Interviewer: The target is a thioredoxin family protein from a Thermoleophilia bacterium, with this sequence: MSHVLVFFHSATCGHSRRMDSVVDHFMRTHRGRLKVAKVELVERSDLAARFNVESGPTLLLLENLQEVARLEGRRTLPDIKEVFEPLLGIEPATASVELAGAC

The starting nanobody, numbered sequentially along its chain, is: QVQLQESGGGLVQAGGSLRLSCAASGRTISKYAMGWFRQAPGKEREFVAAVSSSGGSTYYADSVKGRFTISRDNAKNTVFLQMNSLKPEDTAVYYCAGSRPGVFGITERLYDYWGKGTQVTVSS

The predicted pose of the binder on its target:
């Protein structure tokens, strides 16, 4: 099963910077099930347009290279887990409050 | 609390067109991504189309691309599904659905608010 989480971000946006550590944490939690691609919106405006991403931060989940869900705006780790873990075939076991407001 | 009410369903011949409307009440839909799902008898409910809260991004199921157009009018608090070139396999109950702010995609679990559905029947 091929899952890629695409993190669209902006280097000049505080909300994007705050989410970088959250995304890294989520990736490490799901090593072996998920790959992460980070895309800077200005550098890769072609990719942002291709996926209809209007702003950052935005998280996009691809399954077999096809978009199946997205989260727009700054999100906490529990928000990200709630939306994406079931799509990875994982039942959310417990909510964890490990992430303090980064950024 | 958001209440969603679909209308515009009915009986139509193959090749015809219908326009479904989904009127929302209780809250404005301007912060919500909206979608349409459908369920044929004996089948699981399936994704049809979705539109972002701004209207700038849309998704379509492959089976309806080029024939169906989702749109929204936030001033009227309404979502539409224009269905053209209808086929008998489009026969289903069509449901309007609303997500949470900033969440939208092609799976029904991402949608928290649901209408009661409207029947669309396409005769051959």
């Amino acid at each position: 099963m091929s899952h890629v989480l695409v993190f669209f971000h902006s280097a000049t946006c505080g909300h994007s910077r705050r989410m970088d550590s959250v995304v890294d944490h989520f990736m490490r939690t799901h090593r072996g099930r998920l790959k992460v691609a980070k895309v800077e919106l200005v550098e890769r405006s072609d990719l942002a347009a291709r996926f209809n991403v209007e702003s950052g931060p935005t998280l996009l989940l691809l399954e077999n290279l096809q978009e199946v869900a997205r989260l727009e705006g700054r999100r906490t780790l529990p928000d990200i887990k709630e939306v994406f873990e079931p799509l990875l075939g994982i039942e959310p076991a417990t909510a964890s409050v490990e992430l303090a407001g980064a950024c | 609390q958001v209440q969603l009410q679909e209308s515009g369903g009915g009986l139509v011949q193959a090749g015809g067109s219908l326009r479904l409307s989904c009127a929302a009440s209780g809250r404005t839909i301007s912060k919500y991504a909206m979608g349409w799902f459908r369920q044929a008898p004996g089948k699981e409910r399936e994704f049809v189309a979705a539109v972002s809260s701004s209207g700038g991004s849309t998704y379509y199921a492959d089976s309806v691309k080029g024939r169906f157009t989702i749109s929204r009018d936030n001033a009227k608090n309404t979502v539409f599904l224009q269905m053209n070139s209808l086929k008998p396999e489009d026969t289903a109950v069509y449901y309007c659905a609303g997500s949470r702010p900033g969440v939208f995609g092609i799976t029904e679990r991402l949608y928290d608010y649901w209408g009661k559905g409207t029947q669309v029947t396409v005769s051959s």

Designer: All the structures and outcomes here come from computational prediction, not from measurement.

Interviewer: The first round pairs G102S with I106S in the nanobody's CDR3. What happens?

Designer: The starting design has no reliable placement on the target, so neither old residue has contacts to report. Predicted binding is reduced. The variant is also unplaced, so contacts offer no explanation, and the start remains the baseline.

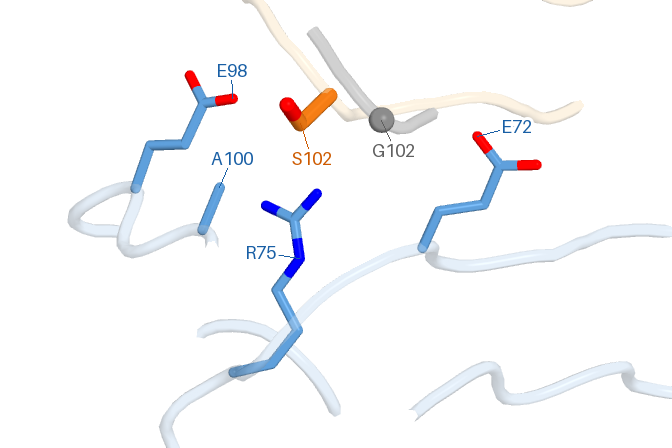
G102S near target E72, R75, E98 and A100, with old side chains in gray, new ones in orange and target residues in blue. Here and below, any dashes link polar atoms that lie close in one sampled model; the text follows the consensus of the predictions, so the two can differ.

Interviewer: What about G105S, in the same loop?

Designer: G105 likewise has no defined partner. The substitution comes out far ahead in the prediction and becomes the baseline. The nanobody now docks, with S105 against A69 on a target strand. Serine is less flexible than glycine, so it may steady the loop while adding little bulk.

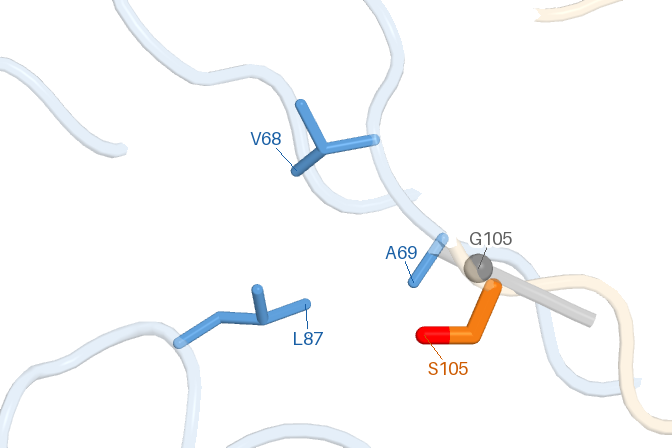
G105S near target V68, A69 and L87, with the old binder overlaid on the new pose.

Interviewer: Next come S105T and I106F. What do the old residues touch?

Designer: S105 rests on target A69, while I106 pairs its backbone with target V68 and lies against V68 and L87. Predicted binding is sharply reduced, and the docking becomes uncertain. The larger side chains may crowd the strand, though neither can be blamed alone.

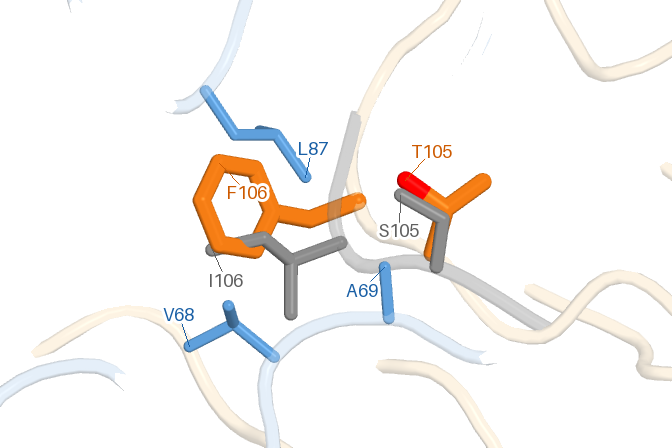
S105T and I106F near target V68, A69 and L87.

Interviewer: And R100K with R109M, also in CDR3?

Designer: R100 forms a salt bridge with target E82, and R109 has no consistent partner. This pair falls far behind in the prediction, with no dependable pose. Lysine keeps the charge but may not reproduce arginine's reach and hydrogen bonding; losing R109 could matter too.

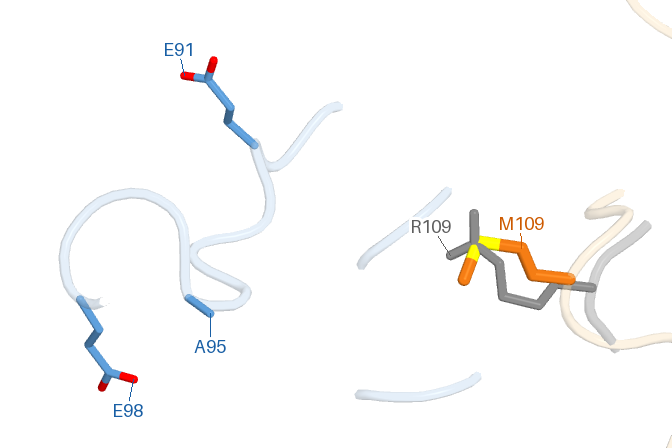
R109M near target E91, A95 and E98.

Interviewer: How does Y59K fare, over in CDR2?

Designer: Y59 lies along target E67, V68 and A69, hydrogen bonding to E67 and to the backbone of A69 and R70. With lysine, predicted binding is greatly reduced and no clear placement survives. A flexible chain probably cannot replace the ring and its hydroxyl, even with an acidic neighbour available.

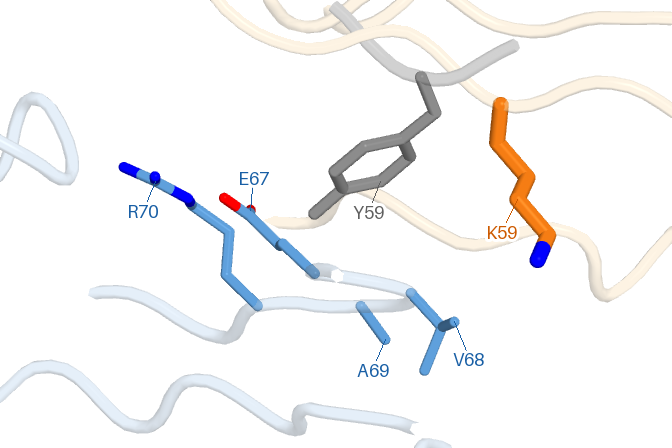
Y59K near target E67, V68, A69 and R70.

Interviewer: Back in CDR3, what does F104W do?

Designer: F104 leans on target R70 and shares a backbone hydrogen bond with it. Predicted binding is improved, making this the baseline. W104 keeps both interactions and spreads over target E67, V68 and A69. The nanobody's Y59 stops resting on V68 and A69, and S105 eases off A69, so the broader ring seems to take over that surface.

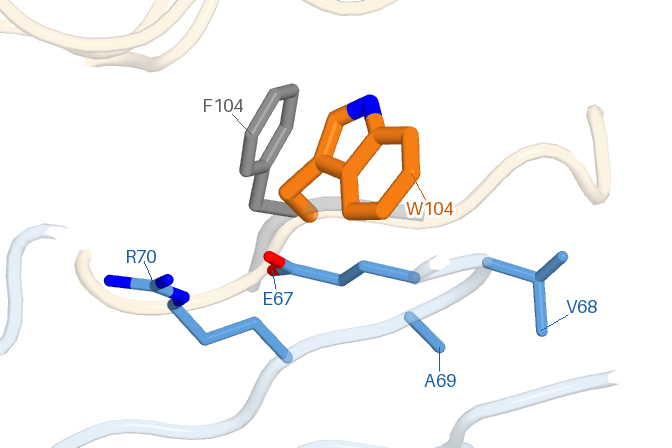
F104W near target E67, V68, A69 and R70.

Interviewer: Then W104I together with S105I?

Designer: W104 covers that stretch from E67 to R70, while S105 only grazes target V68, A69 and L87. The variant comes out far behind in the prediction and has no trustworthy pose. Losing the flat ring, crowding position 105, or both could be responsible.

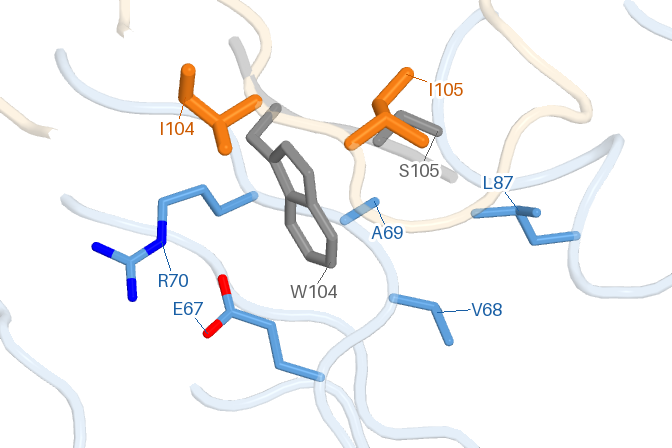
W104I and S105I near target E67, V68, A69, R70 and L87.

Interviewer: What if S105M replaces that lightly touching serine by itself?

Designer: Predicted binding is heavily reduced. M105 reaches target A69, and the nanobody's R109 gains a hydrogen bond to the backbone of target E82, but I106 loses its contact with target L87. The longer side chain may displace its neighbour from that hydrophobic patch.

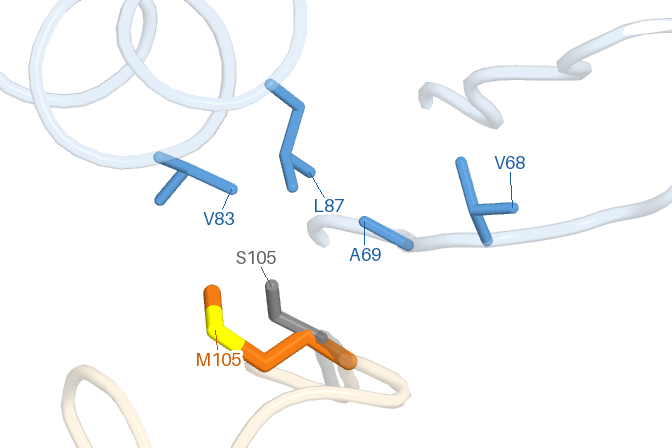
S105M near target V68, A69, V83 and L87.

Interviewer: V103 in CDR3 just brushes target R70, L71, R75 and V83. What about V103Y?

Designer: It lands far behind in the prediction. Tyrosine does press against L71, R75 and V83, so the contacts alone don't explain the loss. Fitting a ring there may strain the loop.

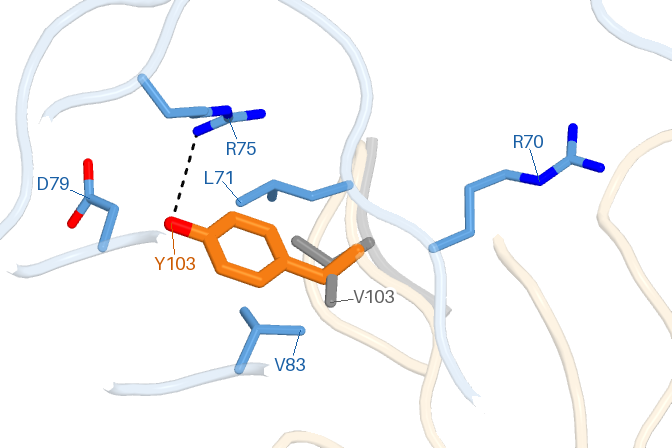
V103Y near target R70, L71, R75, D79 and V83.

Interviewer: And V103F combined with R109L?

Designer: V103 has those same light contacts, and in this baseline R109 rests on target P92. Predicted binding is again much reduced, this time without a credible pose. That fits a dislike of rings at 103, although R109L may contribute.

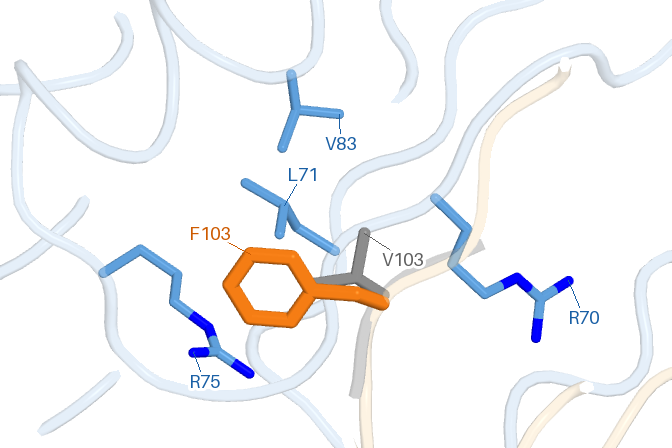
V103F near target R70, L71, R75 and V83.

Interviewer: How about S105R, at the serine skimming target V68, A69 and L87?

Designer: The prediction puts it far behind, and the nanobody no longer settles into place. A long, charged side chain probably suits this tight, nonpolar spot poorly. Every variant so far with something larger than serine here has suffered.

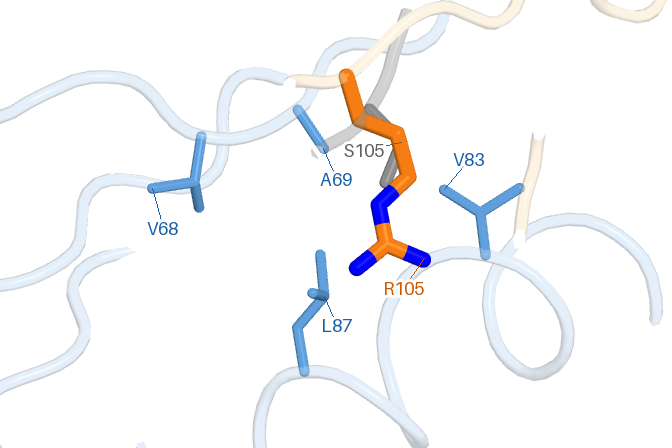
S105R near target V68, A69, V83 and L87.

Interviewer: G102 makes a backbone hydrogen bond with target E72. What does G102A do?

Designer: Predicted binding is strongly reduced. That bond survives, but the neighbouring P101 loses its backbone hydrogen bond to target R75. The loop may need a bend or a close approach that only glycine allows.

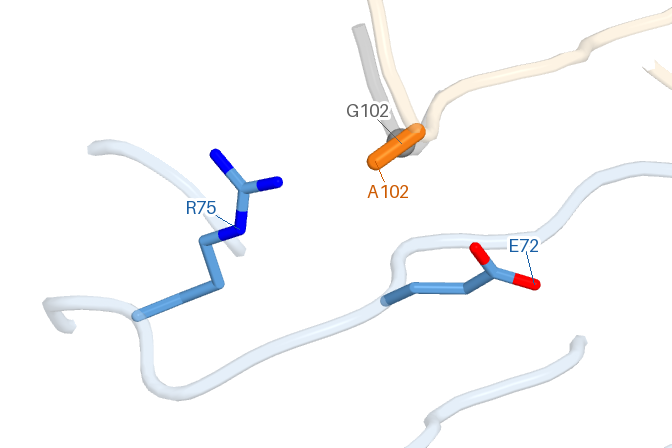
G102A near target E72 and R75.

Interviewer: And W104Y, at the tryptophan spanning target E67 to R70?

Designer: Tyrosine comes out behind in the prediction. It touches the same residues and keeps the backbone bond to R70, but CDR2 rearranges. The nanobody's S57 switches its hydrogen bond from target N52 to E67, and Y59 leaves E67 for V68. Tryptophan's larger ring seems to fit better alongside CDR2, consistent with its advantage over phenylalanine.

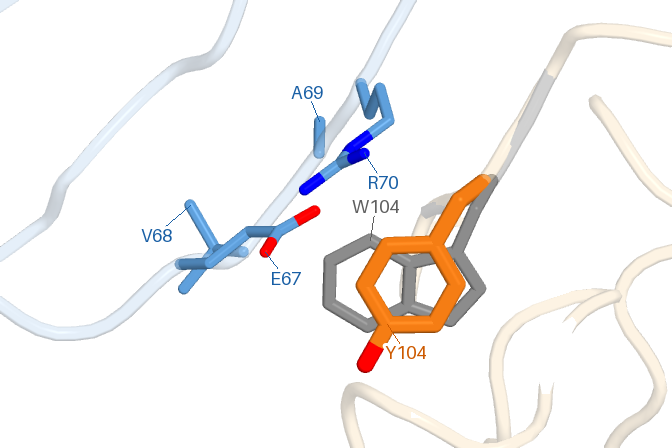
W104Y near target E67, V68, A69 and R70.

Interviewer: What happens with P101H?

Designer: P101, in CDR3, hydrogen bonds through its backbone to target R75. With histidine, predicted binding is greatly reduced. The bond remains, so contacts don't account for this; proline's rigidity may help hold the loop's shape.

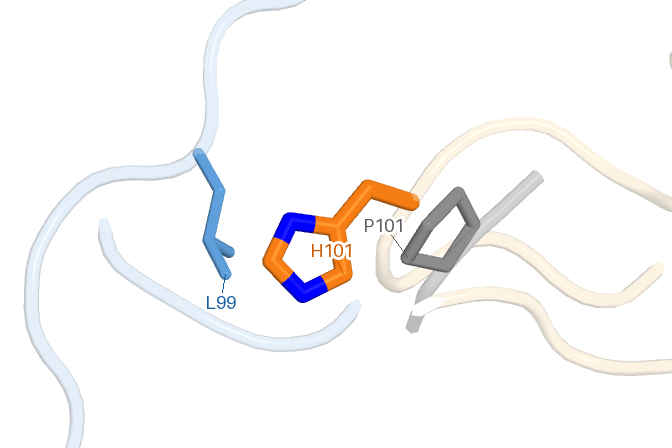
P101H near target L99.

Interviewer: And Y59V?

Designer: In this baseline, Y59 sits against target E67 and hydrogen bonds to it. Predicted binding is reduced. Valine only skims target Q66 and E67, and a new hydrogen bond from the nanobody's S57 to target R70 doesn't compensate. As with lysine, the missing ring and hydroxyl are the likely cause.

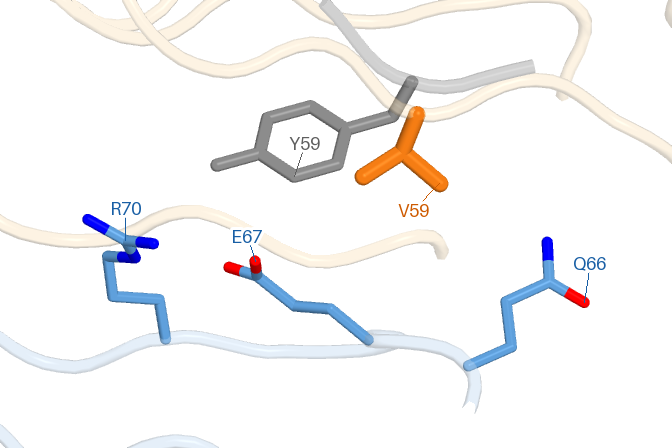
Y59V near target Q66, E67 and R70.

Interviewer: What about S52L with S53W, both in CDR2?

Designer: Neither serine touches the target consistently. The pair comes out ahead in the prediction and becomes the baseline. L52 and W53 both settle against target R70, which W104's ring gives up, and W53 also contacts and hydrogen bonds to target E72. The larger side chains probably extend the interface over the stems of these charged residues, though their separate contributions are unknown.

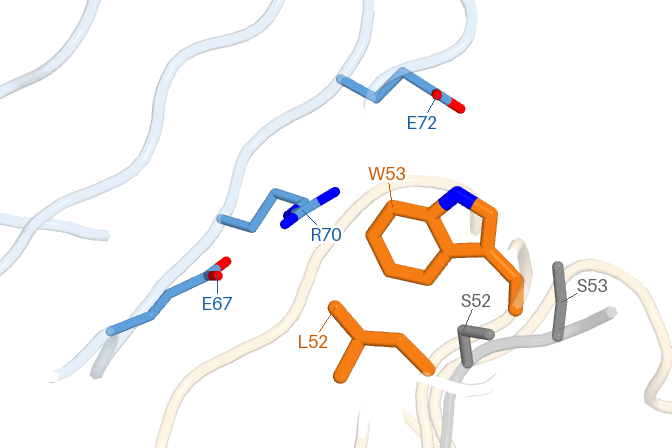
S52L and S53W near target E67, R70 and E72.

Interviewer: And L52K with S57T?

Designer: The nanobody's L52 rests on target R70, and its S57 hydrogen bonds to target N52. Predicted binding is reduced. T57 keeps that bond, while V103 gains contact with target V83 and W104 regains R70. K52 forms a salt bridge with target E72, but it also lies against the positively charged R70. Repulsion may outweigh the gains, though the threonine could play a part.

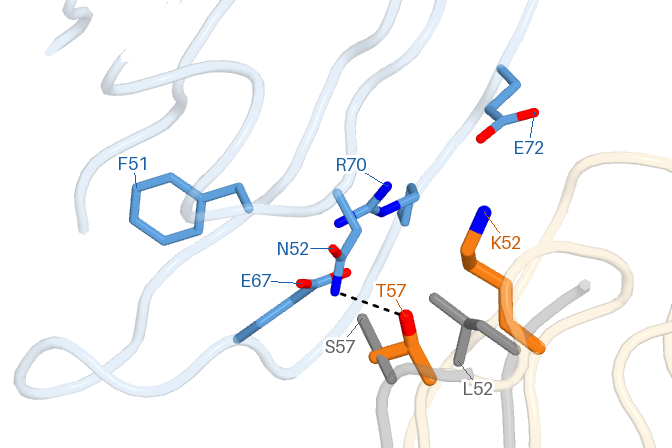
L52K and S57T near target F51, N52, E67, R70 and E72.

Interviewer: Which design is best overall?

Designer: The one carrying G105S, F104W, S52L and S53W. Its predicted binding is greatly improved over the start, with moderate confidence in the modelled interface. Its sequence is: QVQLQESGGGLVQAGGSLRLSCAASGRTISKYAMGWFRQAPGKEREFVAAVLWSGGSTYYADSVKGRFTISRDNAKNTVFLQMNSLKPEDTAVYYCAGSRPGVWSITERLYDYWGKGTQVTVSS

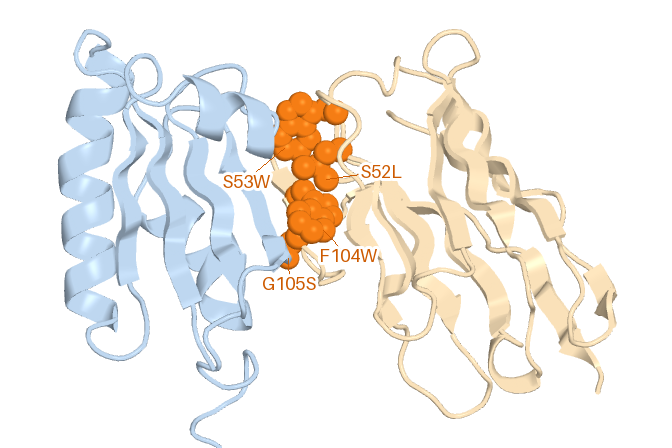
The final complex, with the target in pale blue, the binder in pale orange and side chains that differ from the start as orange spheres.

Interviewer: So what does this target want from a binder?

Designer: The predictions favor a CDR3 running along the target strand, with the backbones of G102, W104 and I106 bonding to target E72, R70 and V68. They favor proline at 101, glycine at 102, a compact valine at 103 against target L71, tryptophan at 104 and a small serine at 105.

On the target's helical surface, the modelled interface has I106 and T107 against L87, L110 against E82 and V83, R109 against P86, and R100 in a salt bridge with E82. These binder residues were never varied singly, so their requirements are less certain.

In CDR2, the predictions favor tyrosine at 59 for target E67, and leucine with tryptophan at 52 and 53 over target R70 and E72. They disfavor bulk at 103 or 105, smaller side chains at 104 and, more tentatively, a positive charge beside target R70.